Designing a nanobody against a DUF4183 domain-containing protein

This site on a DUF4183 domain-containing protein from Burkholderiaceae mixes hydrophobic and charged side chains across strands and loops. A binder has to cover the nonpolar surface without burying polar groups that lack a partner. All structures and binding effects described here come from computation, and none has been measured.

Target sequence: MALPDFIFTGEAVLSANGTSQYVAVPATGTPTQVILTNLGPAVAYVGYGTTVTVATGHPLVQNVPVVMNLNSATNIAAITTGDPAQIRITAGK

Starting nanobody (VHH): QVQLVESGGGLVQAGGSLRLSCAASGSTLSDYFTGWYRQAPGKQRELVAAIFSEGKIGYADSVKGRFTLSRDNAKNTVYLQMNSLKPEDTAVYYCNVASAREYWGQGTQVTVSS

Structure prediction before any mutation:
Amino acid sequence: MALPDFIFTGEAVLSANGTSQYVAVPATGTPTQVILTNLGPAVAYVGYGTTVTVATGHPLVQNVPVVMNLNSATNIAAITTGDPAQIRITAGK
Amino acid sequence: QVQLVESGGGLVQAGGSLRLSCAASGSTLSDYFTGWYRQAPGKQRELVAAIFSEGKIGYADSVKGRFTLSRDNAKNTVYLQMNSLKPEDTAVYYCNVASAREYWGQGTQVTVSS
């Protein structure tokens, strides 16, 4: 199955820890999707907006990228169970 | 330890082509994100092209249609074929692998003259 090309519009980095953190998705180029890549080491739990919990977030394991439609969201939030994780956010369409 | 060696940069006239290579040791590239970034003097580093572990490939809008990313798993090497080069493509190009840790190569200079 061939995957369509993704056109990058911007990039952000989110440093996640045991307290909910967030970053704005770069608005340049009017992105409709983000690719989230957890560089690790901890598993992170991600969601739209400025706040997420371990219970509400989607698990993002190290090195398994997730594509999310933005649906007009302007921020991505992430949390871990305590240990740090660095998340690369690649915005595009 | 993962080591990344970029090669293939150089001086080329506008409209020309170059092929960059990123050879990896100590890690299998097909399991991880591998990307090409570039940084021109005085500018922030930007993602140019990348292949994600599930096989999705992405490009910066400014290079789509001109640059093609490919991976040779047998040689554990990622290539960036750059065609129709423009002076604004002038930059140091870096290979990046995101695995258990983030790894960067030393960079290879690409200079496009008009």

Residues are numbered sequentially along each chain, not by an antibody scheme. Every substitution is in the nanobody, and each trial modifies the best design so far, called the reference.

1. Ala98Leu enlarges a CDR3 residue whose contacts are unknown, since the starting design has no reliably modelled binding mode. Predicted affinity increases, and the variant becomes the reference. Leu98 rests against target Leu39 and Asn63, probably supplying nonpolar surface beyond the reach of alanine.

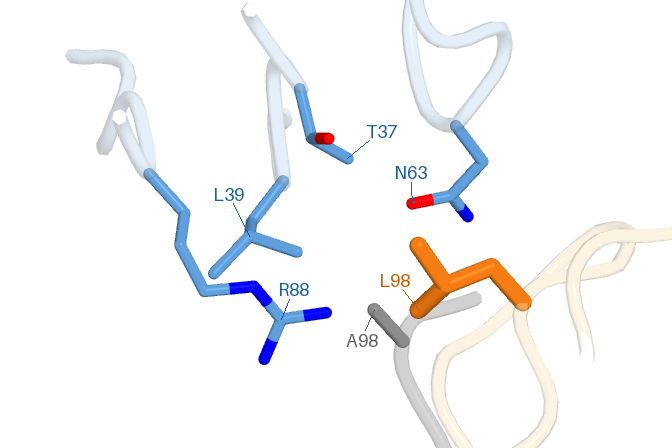
Ala98Leu, with the old side chain gray, the new one orange, and target Thr37, Leu39, Asn63 and Arg88 blue. These views use one predicted model apiece and draw its polar contacts as dashes; the text goes by what most predictions agree on, which may be fewer bonds.

2. Glu54Asn and Tyr59Phe in CDR2 accompany Ala100Asp in CDR3. Glu54 grazes target Val67, and Ala100 grazes target Gln62 and Asn63. Tyr59 touches target Asp5 and forms backbone hydrogen bonds with target Phe6 and Phe8. The predicted gain is large, and all three are kept. Asn54 meets target Pro65, Asp100 makes a backbone hydrogen bond to target Gln62, and Phe59 preserves the tyrosine's contacts. Binder Ser53 also gains a hydrogen bond to the target's Asn63 backbone. Better polar pairing may contribute, but no single substitution can be credited.

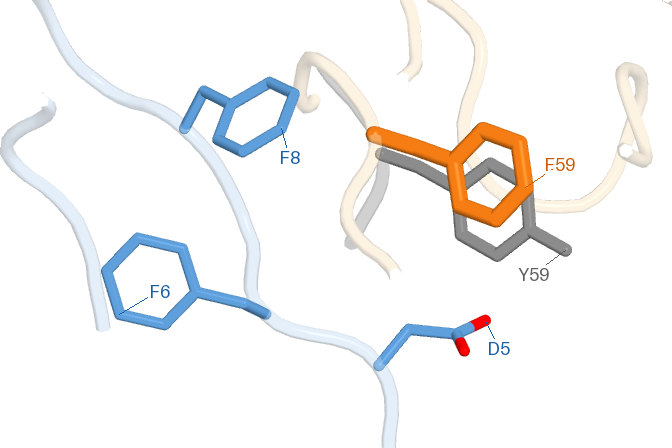
Tyr59Phe beside target Asp5, Phe6 and Phe8.

3. Gly58Leu adds a side chain where CDR2 lightly touches target Phe6 and Phe8. It is predicted to impair binding severely and is dropped. No dependable binding mode remains. Both neighboring binder residues pair with the target backbone, which probably leaves little room here.

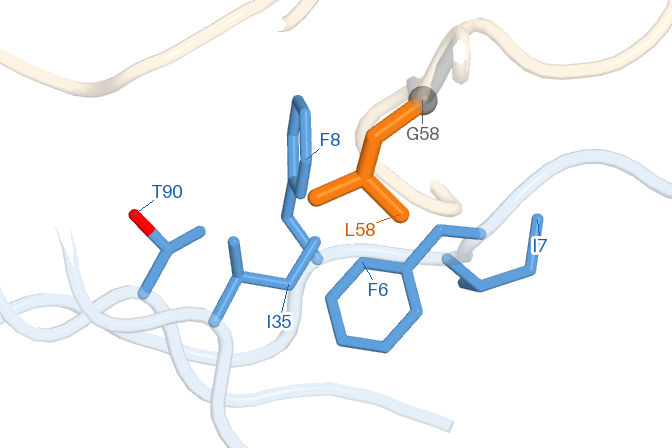
Gly58Leu overlaid on the reference complex, near target Phe6, Phe8 and Ile35.

4. Phe52Tyr adds a hydroxyl to a CDR2 ring lying against target Phe8, Ile35 and Thr90. It is expected to help and joins the reference. Tyr52 keeps the first two contacts and trades Thr90 for target Pro65, suggesting that the longer aromatic side chain spans this patch better.

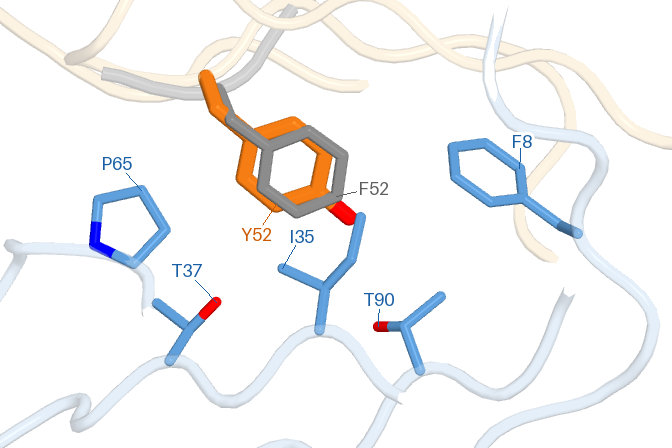
Phe52Tyr among target Phe8, Ile35, Pro65 and Thr90.

5. Phe33Gly removes a CDR1 ring that only brushes target Arg88. Predicted affinity decreases sharply, so Phe33 stays. Glycine makes no steady contact, and despite new CDR3 contacts, binder Tyr37 loses target Glu11 and binder Tyr52 loses target Phe8. The ring may hold its neighbors in position.

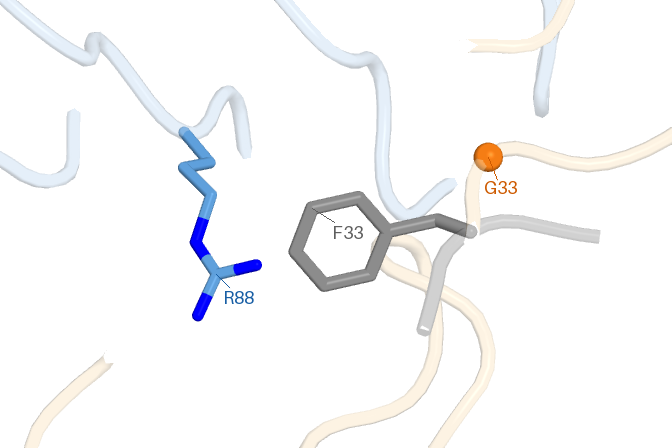
Phe33Gly near target Arg88.

6. Asn54Phe replaces a residue resting on target Pro65, while Arg101His alters a CDR3 residue skimming target Gln62. The pair brings a large predicted loss and is discarded. Phe54 covers target Pro65 and Val67, and His101 grazes target Asn63, but binder Ser53 loses its hydrogen bond. Added bulk may shift CDR2, although either substitution could be responsible.

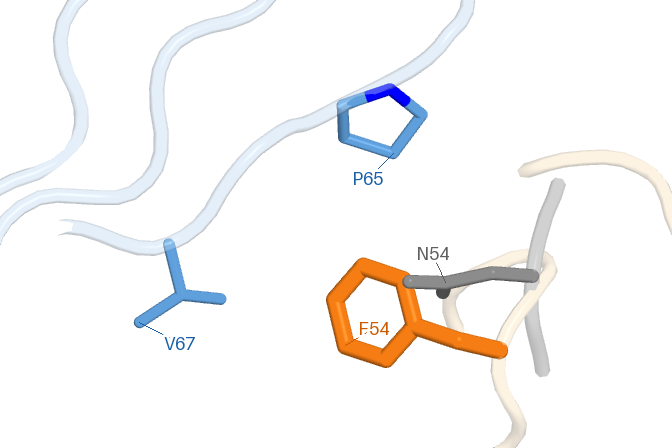
Asn54Phe with target Pro65 and Val67.

7. Phe59Leu replaces the ring against target Asp5. Predicted affinity is essentially unchanged, and the reference keeps Phe59. Leu59 touches target Pro4 instead and retains the backbone bonds to target Phe6 and Phe8, which seem to matter more than the ring.

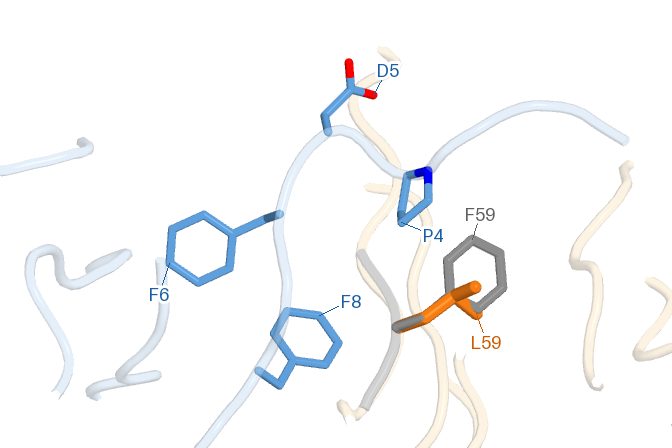
Phe59Leu beside target Pro4, Asp5, Phe6 and Phe8.

8. Phe33Tyr, Tyr52Leu and Phe59Leu alter the rings beside target Arg88, the Phe8/Ile35/Pro65 patch and Asp5, respectively. Together they are expected to hurt greatly, and none is kept. Tyr33 reaches target Pro65 and Leu59 meets target Pro4, but Leu52 has no steady partner. Since Phe59Leu alone is about neutral, the other two are likelier causes.

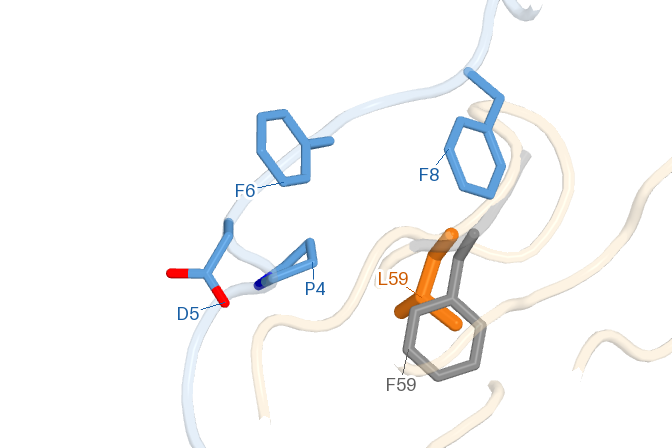
Phe59Leu in the triple variant, with target Pro4, Asp5, Phe6 and Phe8.

9. Leu98Met lengthens the side chain against target Leu39. A large predicted loss leaves Leu98 in place. Met98 touches both Leu39 and Thr37 of the target, so the contacts do not explain the result. Ordering a more flexible side chain is one possible cost.

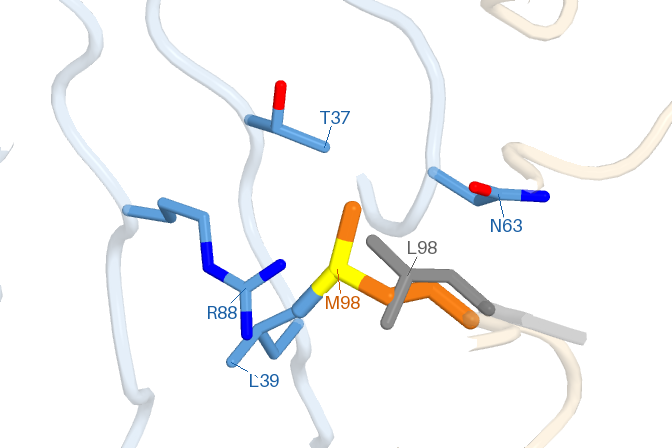
Leu98Met among target Thr37, Leu39, Asn63 and Arg88.

10. Phe33Tyr, now alone, adds a hydroxyl to the ring near target Arg88. It is predicted to impair binding strongly and is rejected. Tyr33 still grazes that arginine, but binder Tyr37, Ser53 and Asn54 each lose a contact. As with glycine, the effect appears indirect, suggesting a close fit around phenylalanine.

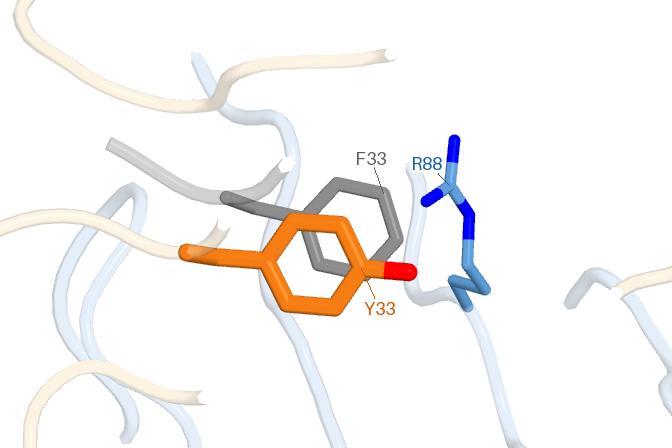
Phe33Tyr near target Arg88.

11. Gly58Tyr places a ring where glycine skims target Phe6 and Phe8. Predicted affinity decreases steeply, and glycine stays. The complex cannot be modelled reliably, again consistent with crowding beside the paired backbones.

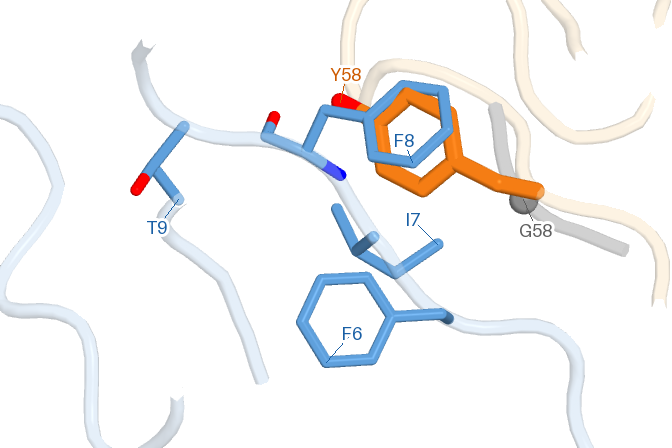
Gly58Tyr overlaid on the reference complex, along target Phe6 to Thr9.

12. Glu102Ser replaces the CDR3 carboxylate that forms a salt bridge with target Arg88. The predicted loss is large, so the reference stands. Short, neutral Ser102 hardly reaches the arginine, making the missing charge pair the likely cause.

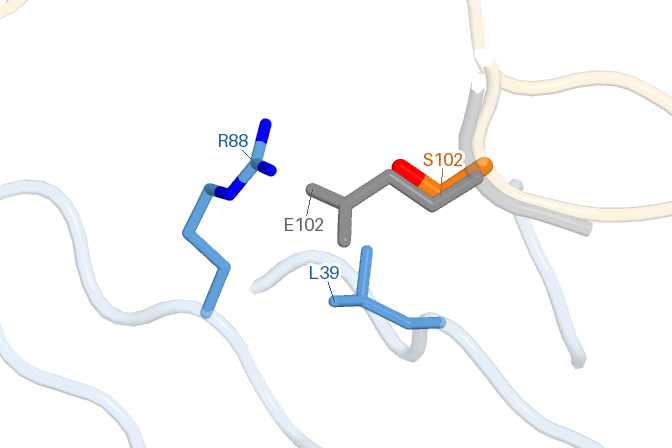
Glu102Ser with target Leu39 and Arg88.

13. Gly58Phe and Phe59Leu change the stretch along target Asp5, Phe6 and Phe8, while Arg101Ser shortens the residue grazing target Gln62. The set is expected to hurt badly and is dropped. No reliable binding mode emerges, and the earlier single substitutions point to bulk at binder position 58.

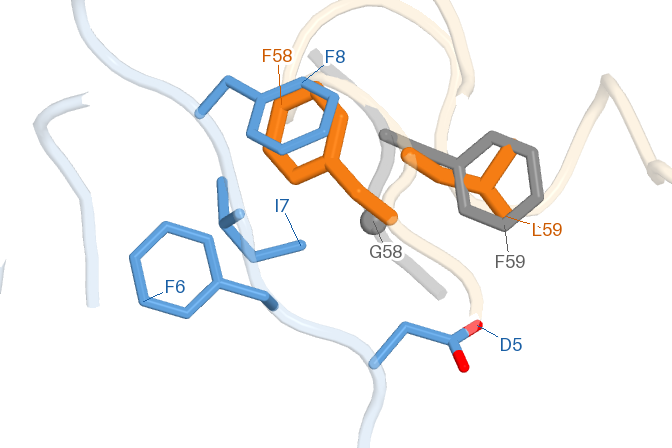
Gly58Phe and Phe59Leu overlaid on the reference complex, along target Asp5 to Phe8.

14. Tyr52Met and Gly58Val alter two neighbors of target Phe8, and Asp100Tyr replaces the residue bonded to target Gln62. Predicted affinity decreases greatly, and none is retained. The binder's placement becomes uncertain. Losing Gly58 could suffice, though the effects cannot be separated.

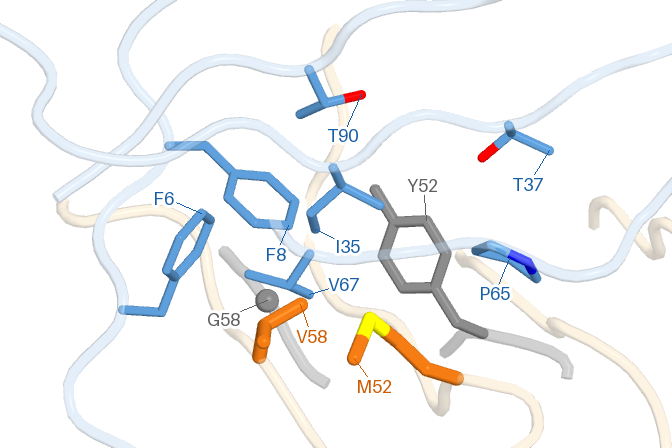
Tyr52Met and Gly58Val near target Phe6, Phe8, Ile35 and Pro65.

15. Lys56Val and Ile57Val shorten adjacent CDR2 residues. Lys56 lies against target Phe6, Ile35 and Val67, and Ile57 pairs with the backbone of target Phe6. The combination is predicted to improve binding and becomes the reference. Val57 keeps the backbone bond, while Val56 only brushes the lysine's partners. Contacts do not explain the gain, but valine's preference for extended strands might.

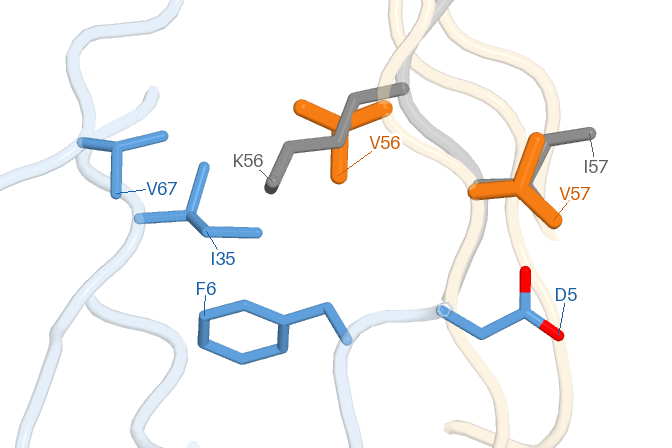
Lys56Val and Ile57Val with target Asp5, Phe6, Ile35 and Val67.

16. Asp100Gly and Glu102Tyr replace the CDR3 partners of target Gln62 and Arg88. The result is a large predicted loss, and both are discarded. The variant has no dependable placement. Removing the salt bridge probably contributes, as with Glu102Ser, and glycine may loosen the loop.

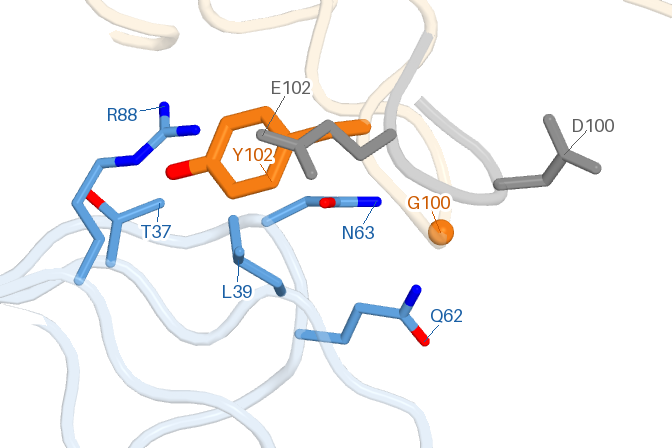
Asp100Gly and Glu102Tyr overlaid on the reference complex, near target Gln62, Asn63 and Arg88.

17. Tyr52Ile replaces the ring on target Phe8, Ile35 and Pro65. It is expected to hurt substantially, so tyrosine stays. Ile52 touches the same residues, but binder Ser53 and Asp100 lose their hydrogen bonds and binder Asn54 leaves target Pro65. An aromatic ring may seat the surrounding loops better.

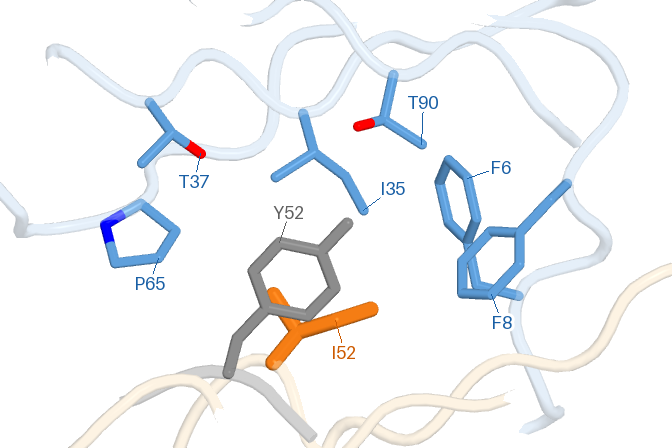
Tyr52Ile among target Phe8, Ile35 and Pro65.

18. Asn54His puts an imidazole in place of the amide against target Pro65. Predicted affinity decreases markedly, and the reference is unchanged. His54 still touches that proline, so the contacts offer no explanation.

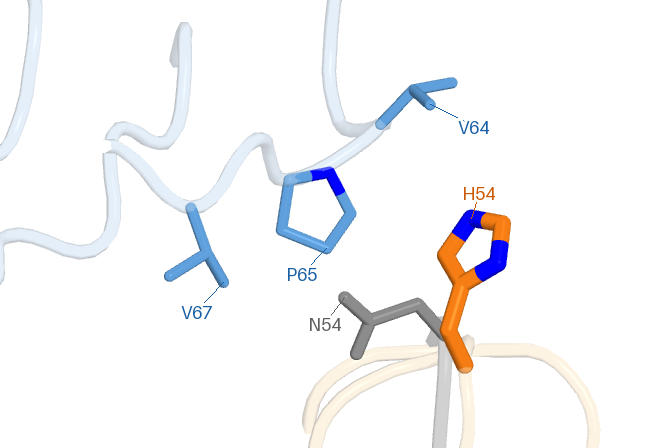
Asn54His beside target Val64, Pro65 and Val67.

The best design comes from trial 15 and carries Phe52Tyr, Glu54Asn, Lys56Val, Ile57Val, Tyr59Phe, Ala98Leu and Ala100Asp. Its interface is confidently modelled, with a large predicted gain over the start.

Final sequence: QVQLVESGGGLVQAGGSLRLSCAASGSTLSDYFTGWYRQAPGKQRELVAAIYSNGVVGFADSVKGRFTLSRDNAKNTVYLQMNSLKPEDTAVYYCNVLSDREYWGQGTQVTVSS

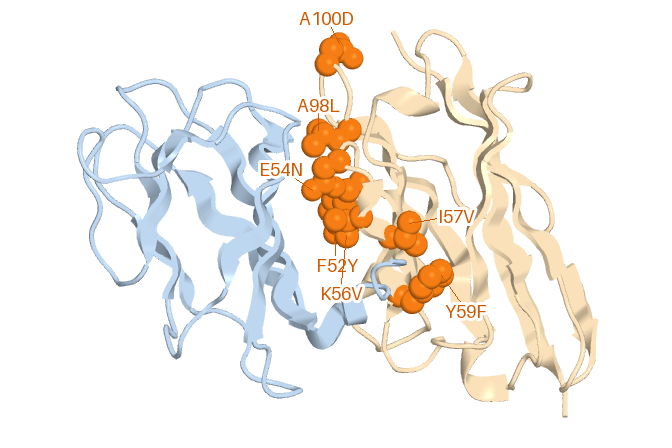
The final complex, with the target pale blue, the binder pale orange and side chains that differ from the start as orange spheres.

The predictions favor a binder whose positions 57 and 59 pair backbone to backbone with the target's Phe6–Phe8 strand, with glycine between them. Position 59 accepts phenylalanine or leucine, and valines at 56 and 57 are favored as a pair. The target's hydrophobic surface is best served by binder Tyr52 on Phe8, Ile35 and Pro65, and by binder Leu98 on Leu39. Framework Leu47 and Ala50 also cover target Phe8.

The favored polar arrangement has acidic Glu102 facing target Arg88, supported by hydrogen bonds from binder Asn96 and Tyr37, the latter also bonding to target Glu11. Binder Ser53, Ser99 and Asp100 hold the target's Gln62–Asn63 loop, and a compact asparagine at 54 suits target Pro65. The predictions argue against adding bulk at 58, placing an aliphatic residue at 52, a ring at 54 or methionine at 98, and removing the charge at 102. They also favor keeping Phe33, despite how little it touches the target.